Student: The target is a YpoC-like domain-containing protein, with this sequence: MIRFDAKHAHKEHLSGILSQWSTLKEMIQDAFKLKNKGVHEQMLLGIKLYEDLLVQVSESTSFKPDEIQDYEIIPLNGKERYIFIITNSNRYVASSQLNELFDETIKKIARLRIKSN

The starting nanobody, numbered sequentially along its chain, is: EVQLLESGGGEVQPGGSLRLSCAASGFTSDILVMSWYRQAPGKQREWVSTIIIGRYTFYAESVKGRFTISRDNAKNTLYLQMSSLRAEDTAVYYCAARENDDDPYTVYGFDDFDYWGQGTLVTVKP

Co-folded model of the target and the binder:
Amino acid sequence: MIRFDAKHAHKEHLSGILSQWSTLKEMIQDAFKLKNKGVHEQMLLGIKLYEDLLVQVSESTSFKPDEIQDYEIIPLNGKERYIFIITNSNRYVASSQLNELFDETIKKIARLRIKSN
Amino acid sequence: EVQLLESGGGEVQPGGSLRLSCAASGFTSDILVMSWYRQAPGKQREWVSTIIIGRYTFYAESVKGRFTISRDNAKNTLYLQMSSLRAEDTAVYYCAARENDDDPYTVYGFDDFDYWGQGTLVTVKP
């Protein structure tokens, strides 16, 4: 079990990651609509941001994909959803799943942060 | 023509090491997912390890800690470094790959592969 680390999960610690994701998710959706080259690279950046979020709020120094189920903060069915996203990282439906996974994880962070206090 | 060519198989003593290679050629798009599978005599083919986007690695429980998958993206070559080999690792090892196409709406499973190699035999002596 890779435990949630409330000390590194306050809003000031997450603001950079969340701001970048807010911009990137709009860029990804626009890129799919316009069939722009580079949407896959943007998806890889979004996946990296999600991994950075997991590491930021956990007792972990690096992300290991094969251990994603061990993160306490991972949402229900998070392993299956993450694997679907990286397996289909250049697909539109994966962008929707990534956004949902981000949102659910942020909500879980907020809930666990409150419980720790 | 798309081809996957495995090499590096051979005989080894228990506890020994081998490194398998899979050279990919003829692809017109990026290769998104590559895997190793193995098939022991008289058994069904089983999944060994997968690398996605050249960096996300996954291992079957039976090989975790002993095998390392890696990929040289510049050469389109997949590797499997095997150590602490055991008799139950004796099998023909197959490379598999999935090409990255431009259809944003098609969905793939973890084990969906377009191309397979012919295999390379690994024998771990009793």

Tutor: Every structure and change in binding described here is a prediction, and none is a measurement.

Student: What does Y105P, in the binder's CDR3 loop, do?

Tutor: It underperforms the starting template by a wide margin in silico. Y105 rests against target Y92, whereas the mutant cannot be placed reliably on the target. Proline removes the aromatic ring and restricts the backbone, and either could be responsible.

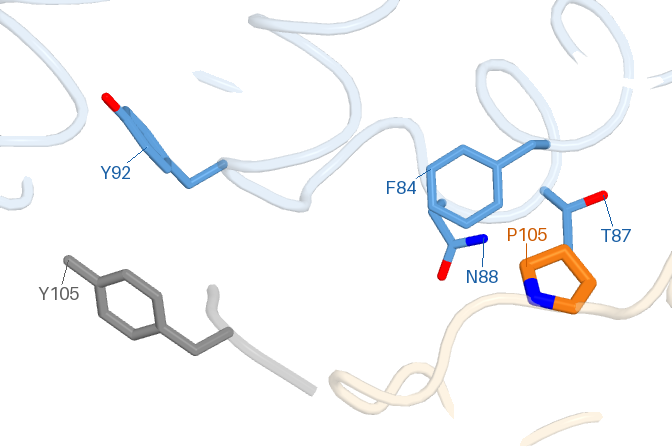
Y105P is overlaid on the template's pose near target F84, T87, N88 and Y92, with the old side chain gray, the new one orange and target residues blue. In every panel, a dashed line is a polar contact in that particular model; only those that persist from model to model count as bonds in the text.

Student: What about V107D, in the same loop?

Tutor: This mutant underperforms. V107 lies against target F84 and V93, and with aspartate no dependable binding arrangement emerges. That hydrophobic patch probably makes a poor home for a charge.

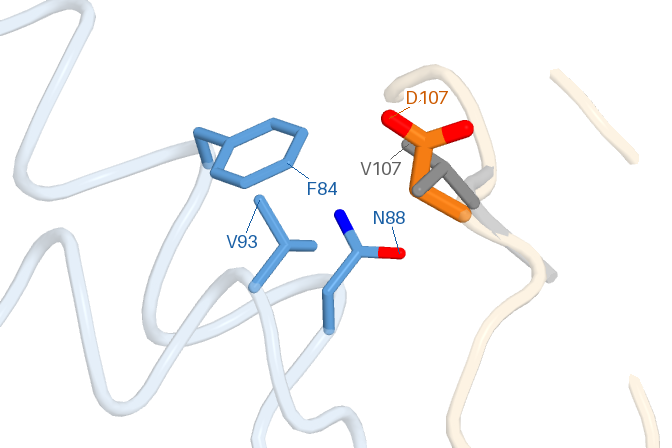
V107D is shown with target F84, N88 and V93.

Student: And R55I, in CDR2?

Tutor: It comes out about level with the template, so R55 stays. Neither side chain holds a consistent contact with the target here, which fits the lack of change.

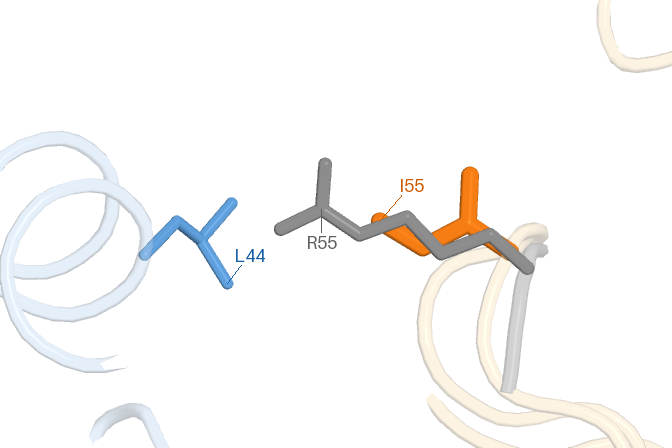
R55I appears beside target L44.

Student: How does T57I, also in CDR2, fare?

Tutor: It outperforms in silico and becomes the new template. Threonine grazes target P65 and D66, and isoleucine grazes only D66, so the contacts do not explain the gain.

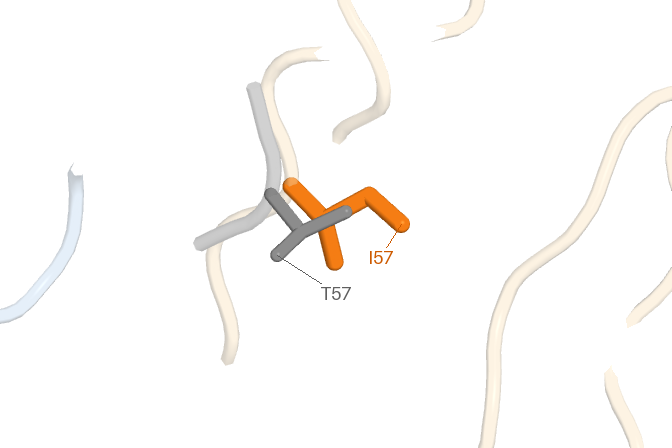
T57I is shown with no target residue near enough to draw.

Student: What does Y105P do with I57 in place?

Tutor: Again it underperforms heavily. The template has Y105 against target Y92, and the mutant has no trustworthy placement. The CDR2 change does not offset the proline.

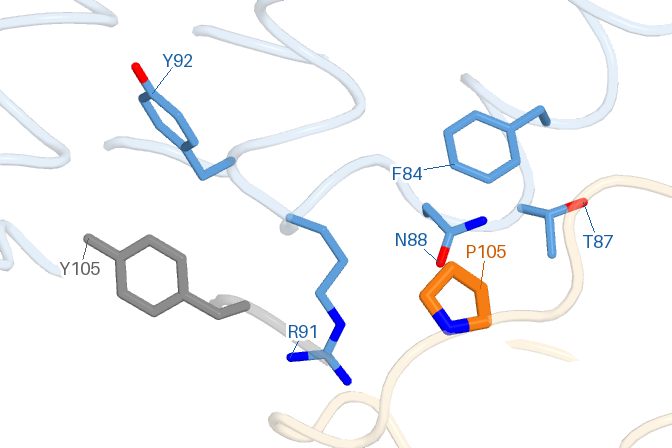
Y105P is overlaid on the template's pose near target F84, T87, N88, R91 and Y92.

Student: What happens with V107I+F110I in CDR3?

Tutor: The pair greatly underperforms. In the template, V107 meets target F84 and V93, and F110 meets target I83, but the mutant's position is uncertain. Both replacements are hydrophobic, so shape probably matters too, though neither mutation can be blamed individually.

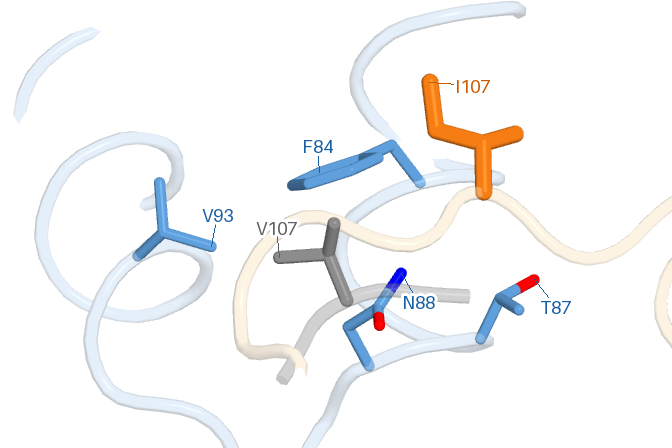
V107I is overlaid on the template's pose near target F84, T87, N88 and V93.

Student: And V107P by itself?

Tutor: It roughly matches the template and is not kept. Proline retains the contact with target F84 and gives up target V93, suggesting that a compact nonpolar residue against F84 is enough.

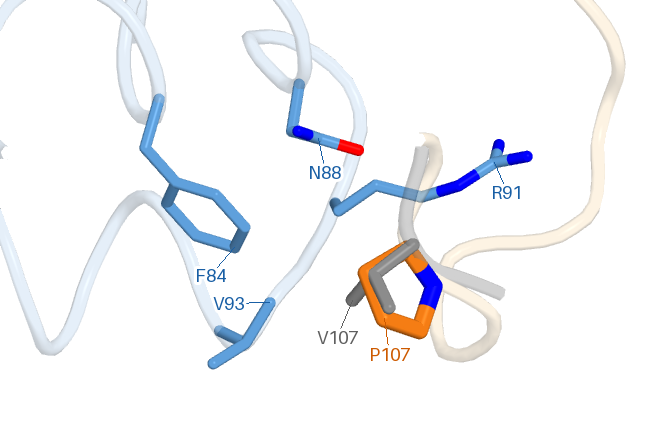
V107P is shown with target F84, N88, R91 and V93.

Student: What comes of D101T+T106I, both in CDR3?

Tutor: Together they underperform. The salt bridge from D101 to target R91 gives way to a backbone hydrogen bond, while position 106 keeps its own backbone bond to that arginine. Binder P104 also loses its contacts with target F32 and Y92, and binder Y108 comes off target R91. The loop seems to loosen, and either mutation could be the cause.

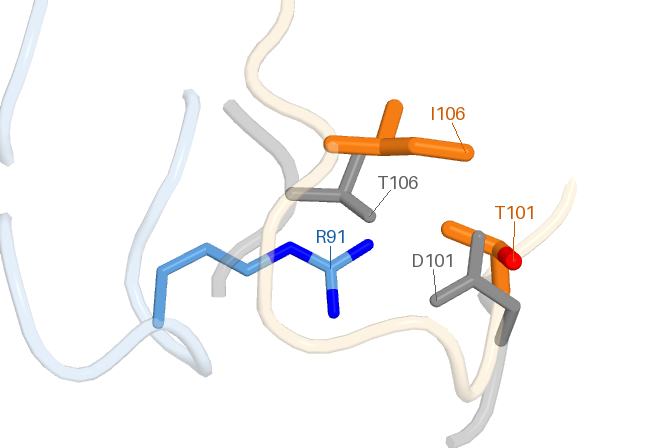
D101T+T106I is shown with target R91.

Student: How about T106D alone?

Tutor: It underperforms in silico. The backbone hydrogen bond to target R91 persists, and aspartate gains no salt bridge despite the nearby positive charge. The contacts leave the decline unexplained.

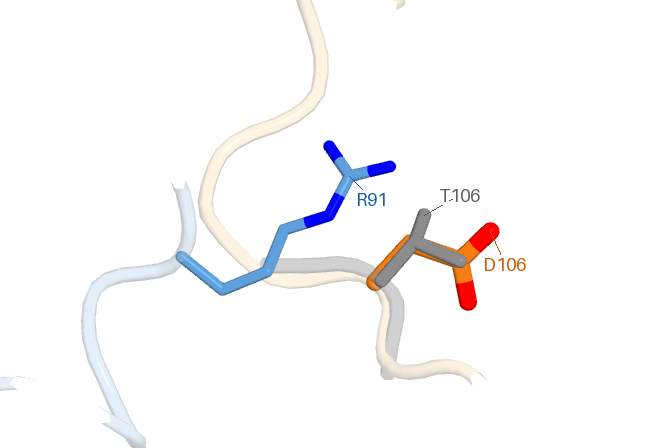
T106D appears beside target R91.

Student: And T106Y?

Tutor: Tyrosine underperforms as well, with the same backbone bond to target R91. Since both a small acid and a large aromatic fall short, threonine may help by supporting the loop's shape.

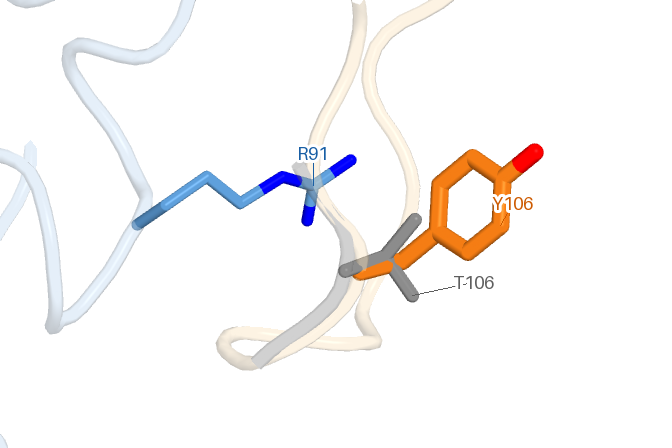
T106Y is drawn with target R91.

Student: What does I52Y do in CDR2?

Tutor: The mutant underperforms. I52 sits against target I86. Tyrosine keeps that contact, reaches target T87 and hydrogen-bonds to its backbone, while binder Y56 gains target I47. The added contacts bring no predicted benefit, perhaps because the larger ring is costly to accommodate.

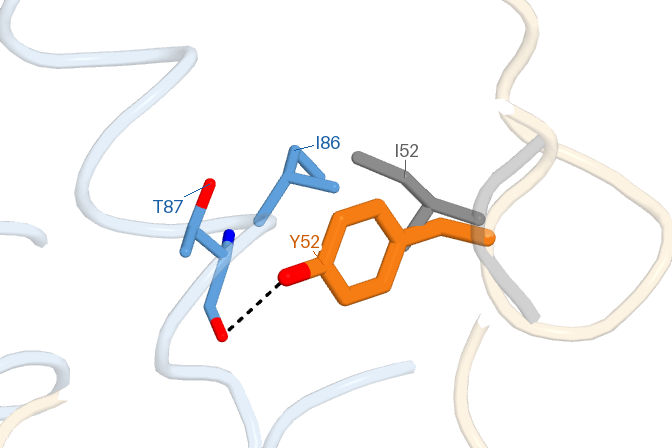
I52Y is shown with target I86 and T87.

Student: What about P104N in CDR3?

Tutor: It underperforms the template. Asparagine preserves both the packing against target F32 and the backbone-to-backbone hydrogen bond with target Y92. With the contacts unchanged, a plausible inference is that proline's rigidity holds the loop ready to make them.

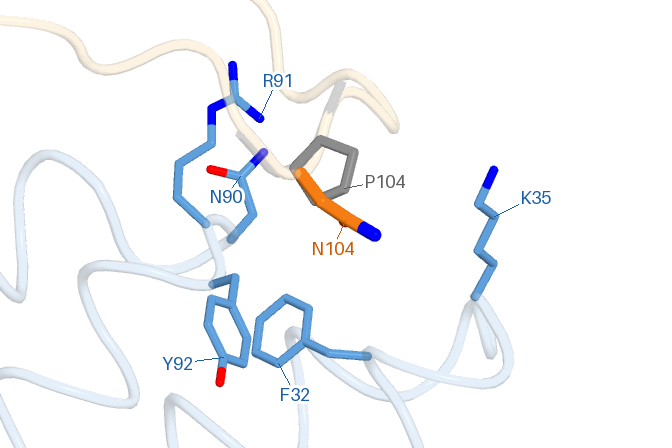
P104N appears among target F32, K35, N90, R91 and Y92.

Student: How does V107P+Y108V fare in that loop?

Tutor: This pair outperforms in silico, and both mutations join T57I in the template. P107 touches target F84 but not V93. V108 keeps the backbone hydrogen bond to target N88 and loses tyrosine's packing against target R91. Elsewhere, binder Y56 gains target I47, and binder R98 comes near the like-charged target R91. Because V107P alone is neutral, Y108V appears to make the difference, at least beside proline, though the contacts do not clearly show why.

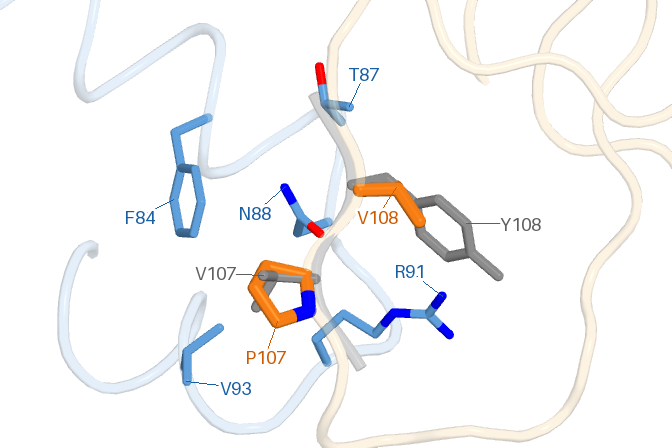
V107P+Y108V is shown with target F84, T87, N88, R91 and V93.

Student: What about R55Y+D103P, spanning CDR2 and CDR3?

Tutor: It underperforms by a large margin. R55 brushes target L44 and K48, while tyrosine finds no lasting contact. P103 keeps the backbone bond to target R91, but binder P104 loses target F32 and binder Y56 loses target I47. Consecutive prolines might distort CDR3, but the two mutations' effects cannot be separated.

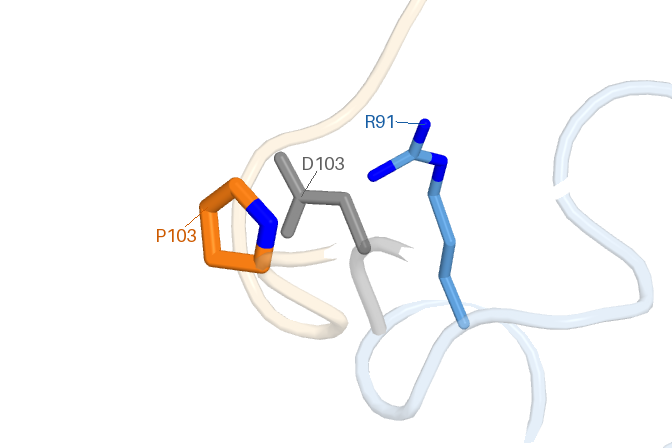
D103P appears beside target R91.

Student: And D101Q+F110M in CDR3?

Tutor: That mutant underperforms severely, with no reliable placement on the target. Glutamine lacks the charge that pairs D101 with target R91, and methionine replaces the flat ring lying against target I83 with a flexible chain. Either change could matter.

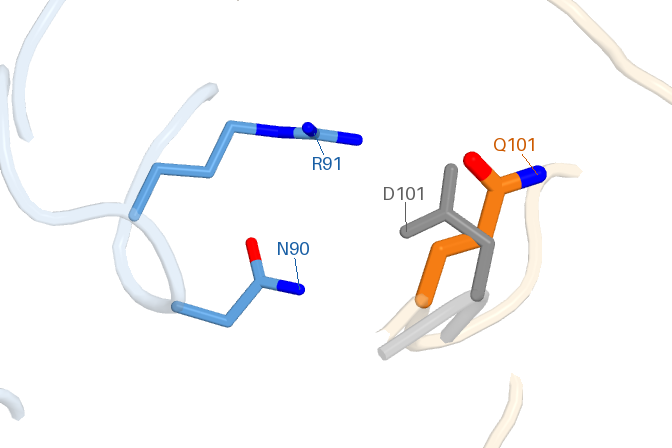
D101Q is drawn with target N90 and R91.

Student: What does Y59F do in CDR2?

Tutor: It performs about the same, and the template keeps Y59. Tyrosine only skims target D66, and phenylalanine has no persistent contact, so the hydroxyl seems to contribute little.

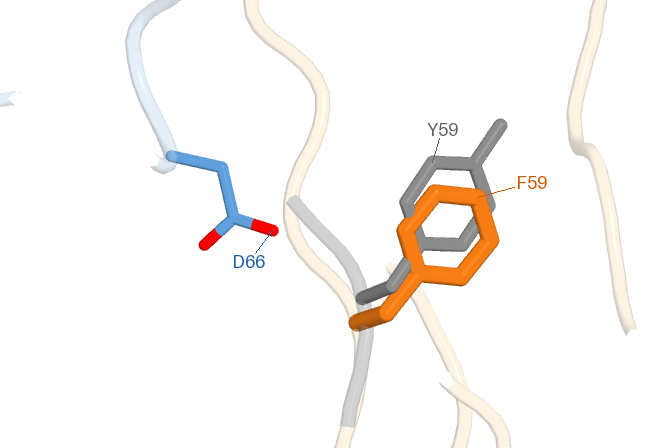
Y59F is shown with target D66.

Student: How about I53L, in the same loop?

Tutor: Leucine outperforms in silico and enters the template. Both isomers lie against target L44. Binder Y56 trades packing against target I47 for target E51, binder F58 leaves target P65, and binder R98 is no longer close to target R91. Leucine's different branching may let the interface settle with less charge repulsion.

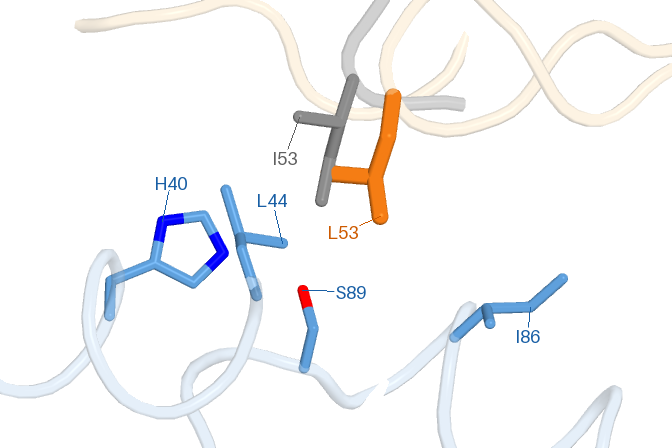
I53L appears among target H40, L44, I86 and S89.

Student: What happens with N100I+Y105D in CDR3?

Tutor: The combination underperforms sharply. Position 100 exchanges a hydrogen bond to target N90 for packing against target H40 and N90. Y105, which in this template only brushes target K35 and R91, becomes an aspartate without a stable contact, and binder P104 loses target F32. The missing hydrogen bond or an altered loop shape could be responsible, but neither mutation is isolated.

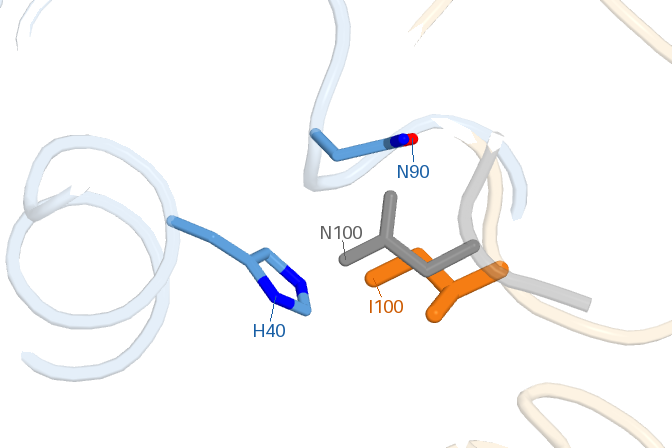
N100I is shown with target H40 and N90.

Student: Which design is best overall?

Tutor: The one carrying I53L+T57I+V107P+Y108V. It far outperforms the starting design in silico, and its interface is predicted with moderate confidence. Its sequence is: EVQLLESGGGEVQPGGSLRLSCAASGFTSDILVMSWYRQAPGKQREWVSTIILGRYIFYAESVKGRFTISRDNAKNTLYLQMSSLRAEDTAVYYCAARENDDDPYTPVGFDDFDYWGQGTLVTVKP

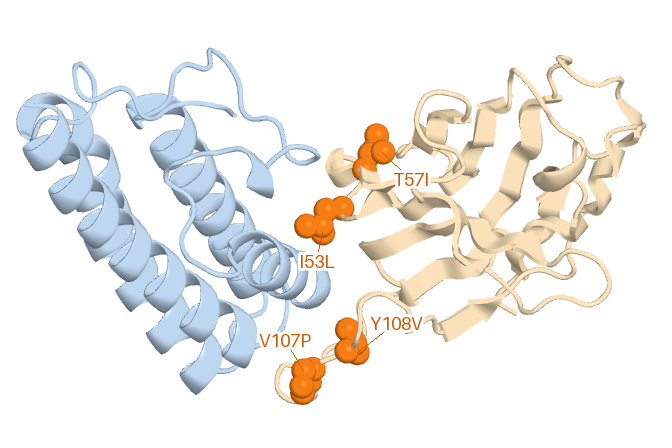
The whole complex shows the target in pale blue and the binder in pale orange, with side chains that differ from the start as orange spheres.

Student: What does this target want from a binder?

Tutor: The predictions favor a hydrophobic CDR2 against the target's helices, with binder I52 on target I86, L53 on target L44, and F58 on target I83 and I86. Binder Y56 lies against target P65, Y82 and I86 and hydrogen-bonds to target E51, which also forms a salt bridge with binder R55. Isoleucine is preferred to threonine at binder position 57 despite little contact.

In CDR3, they favor a loop whose backbone hydrogen-bonds to the target, through D103 and T106 to target R91, P104 to target Y92, and V108 to target N88. Binder R98 and N100 add hydrogen bonds to target T87 and N90, respectively, and acidic D101 pairs with target R91. The nonpolar rings of binder P104, P107 and F110 cover target F32, F84 and I83, in that order.

In the binder, the predictions disfavor proline at 105, aspartate at 107, tyrosine at 52, asparagine at 104, and aspartate or tyrosine at 106. Changes to N100, D101, D103 and F110 also call for caution, although that evidence comes only from paired mutations. Preserving the shape of CDR3 appears to count for more than adding contacts.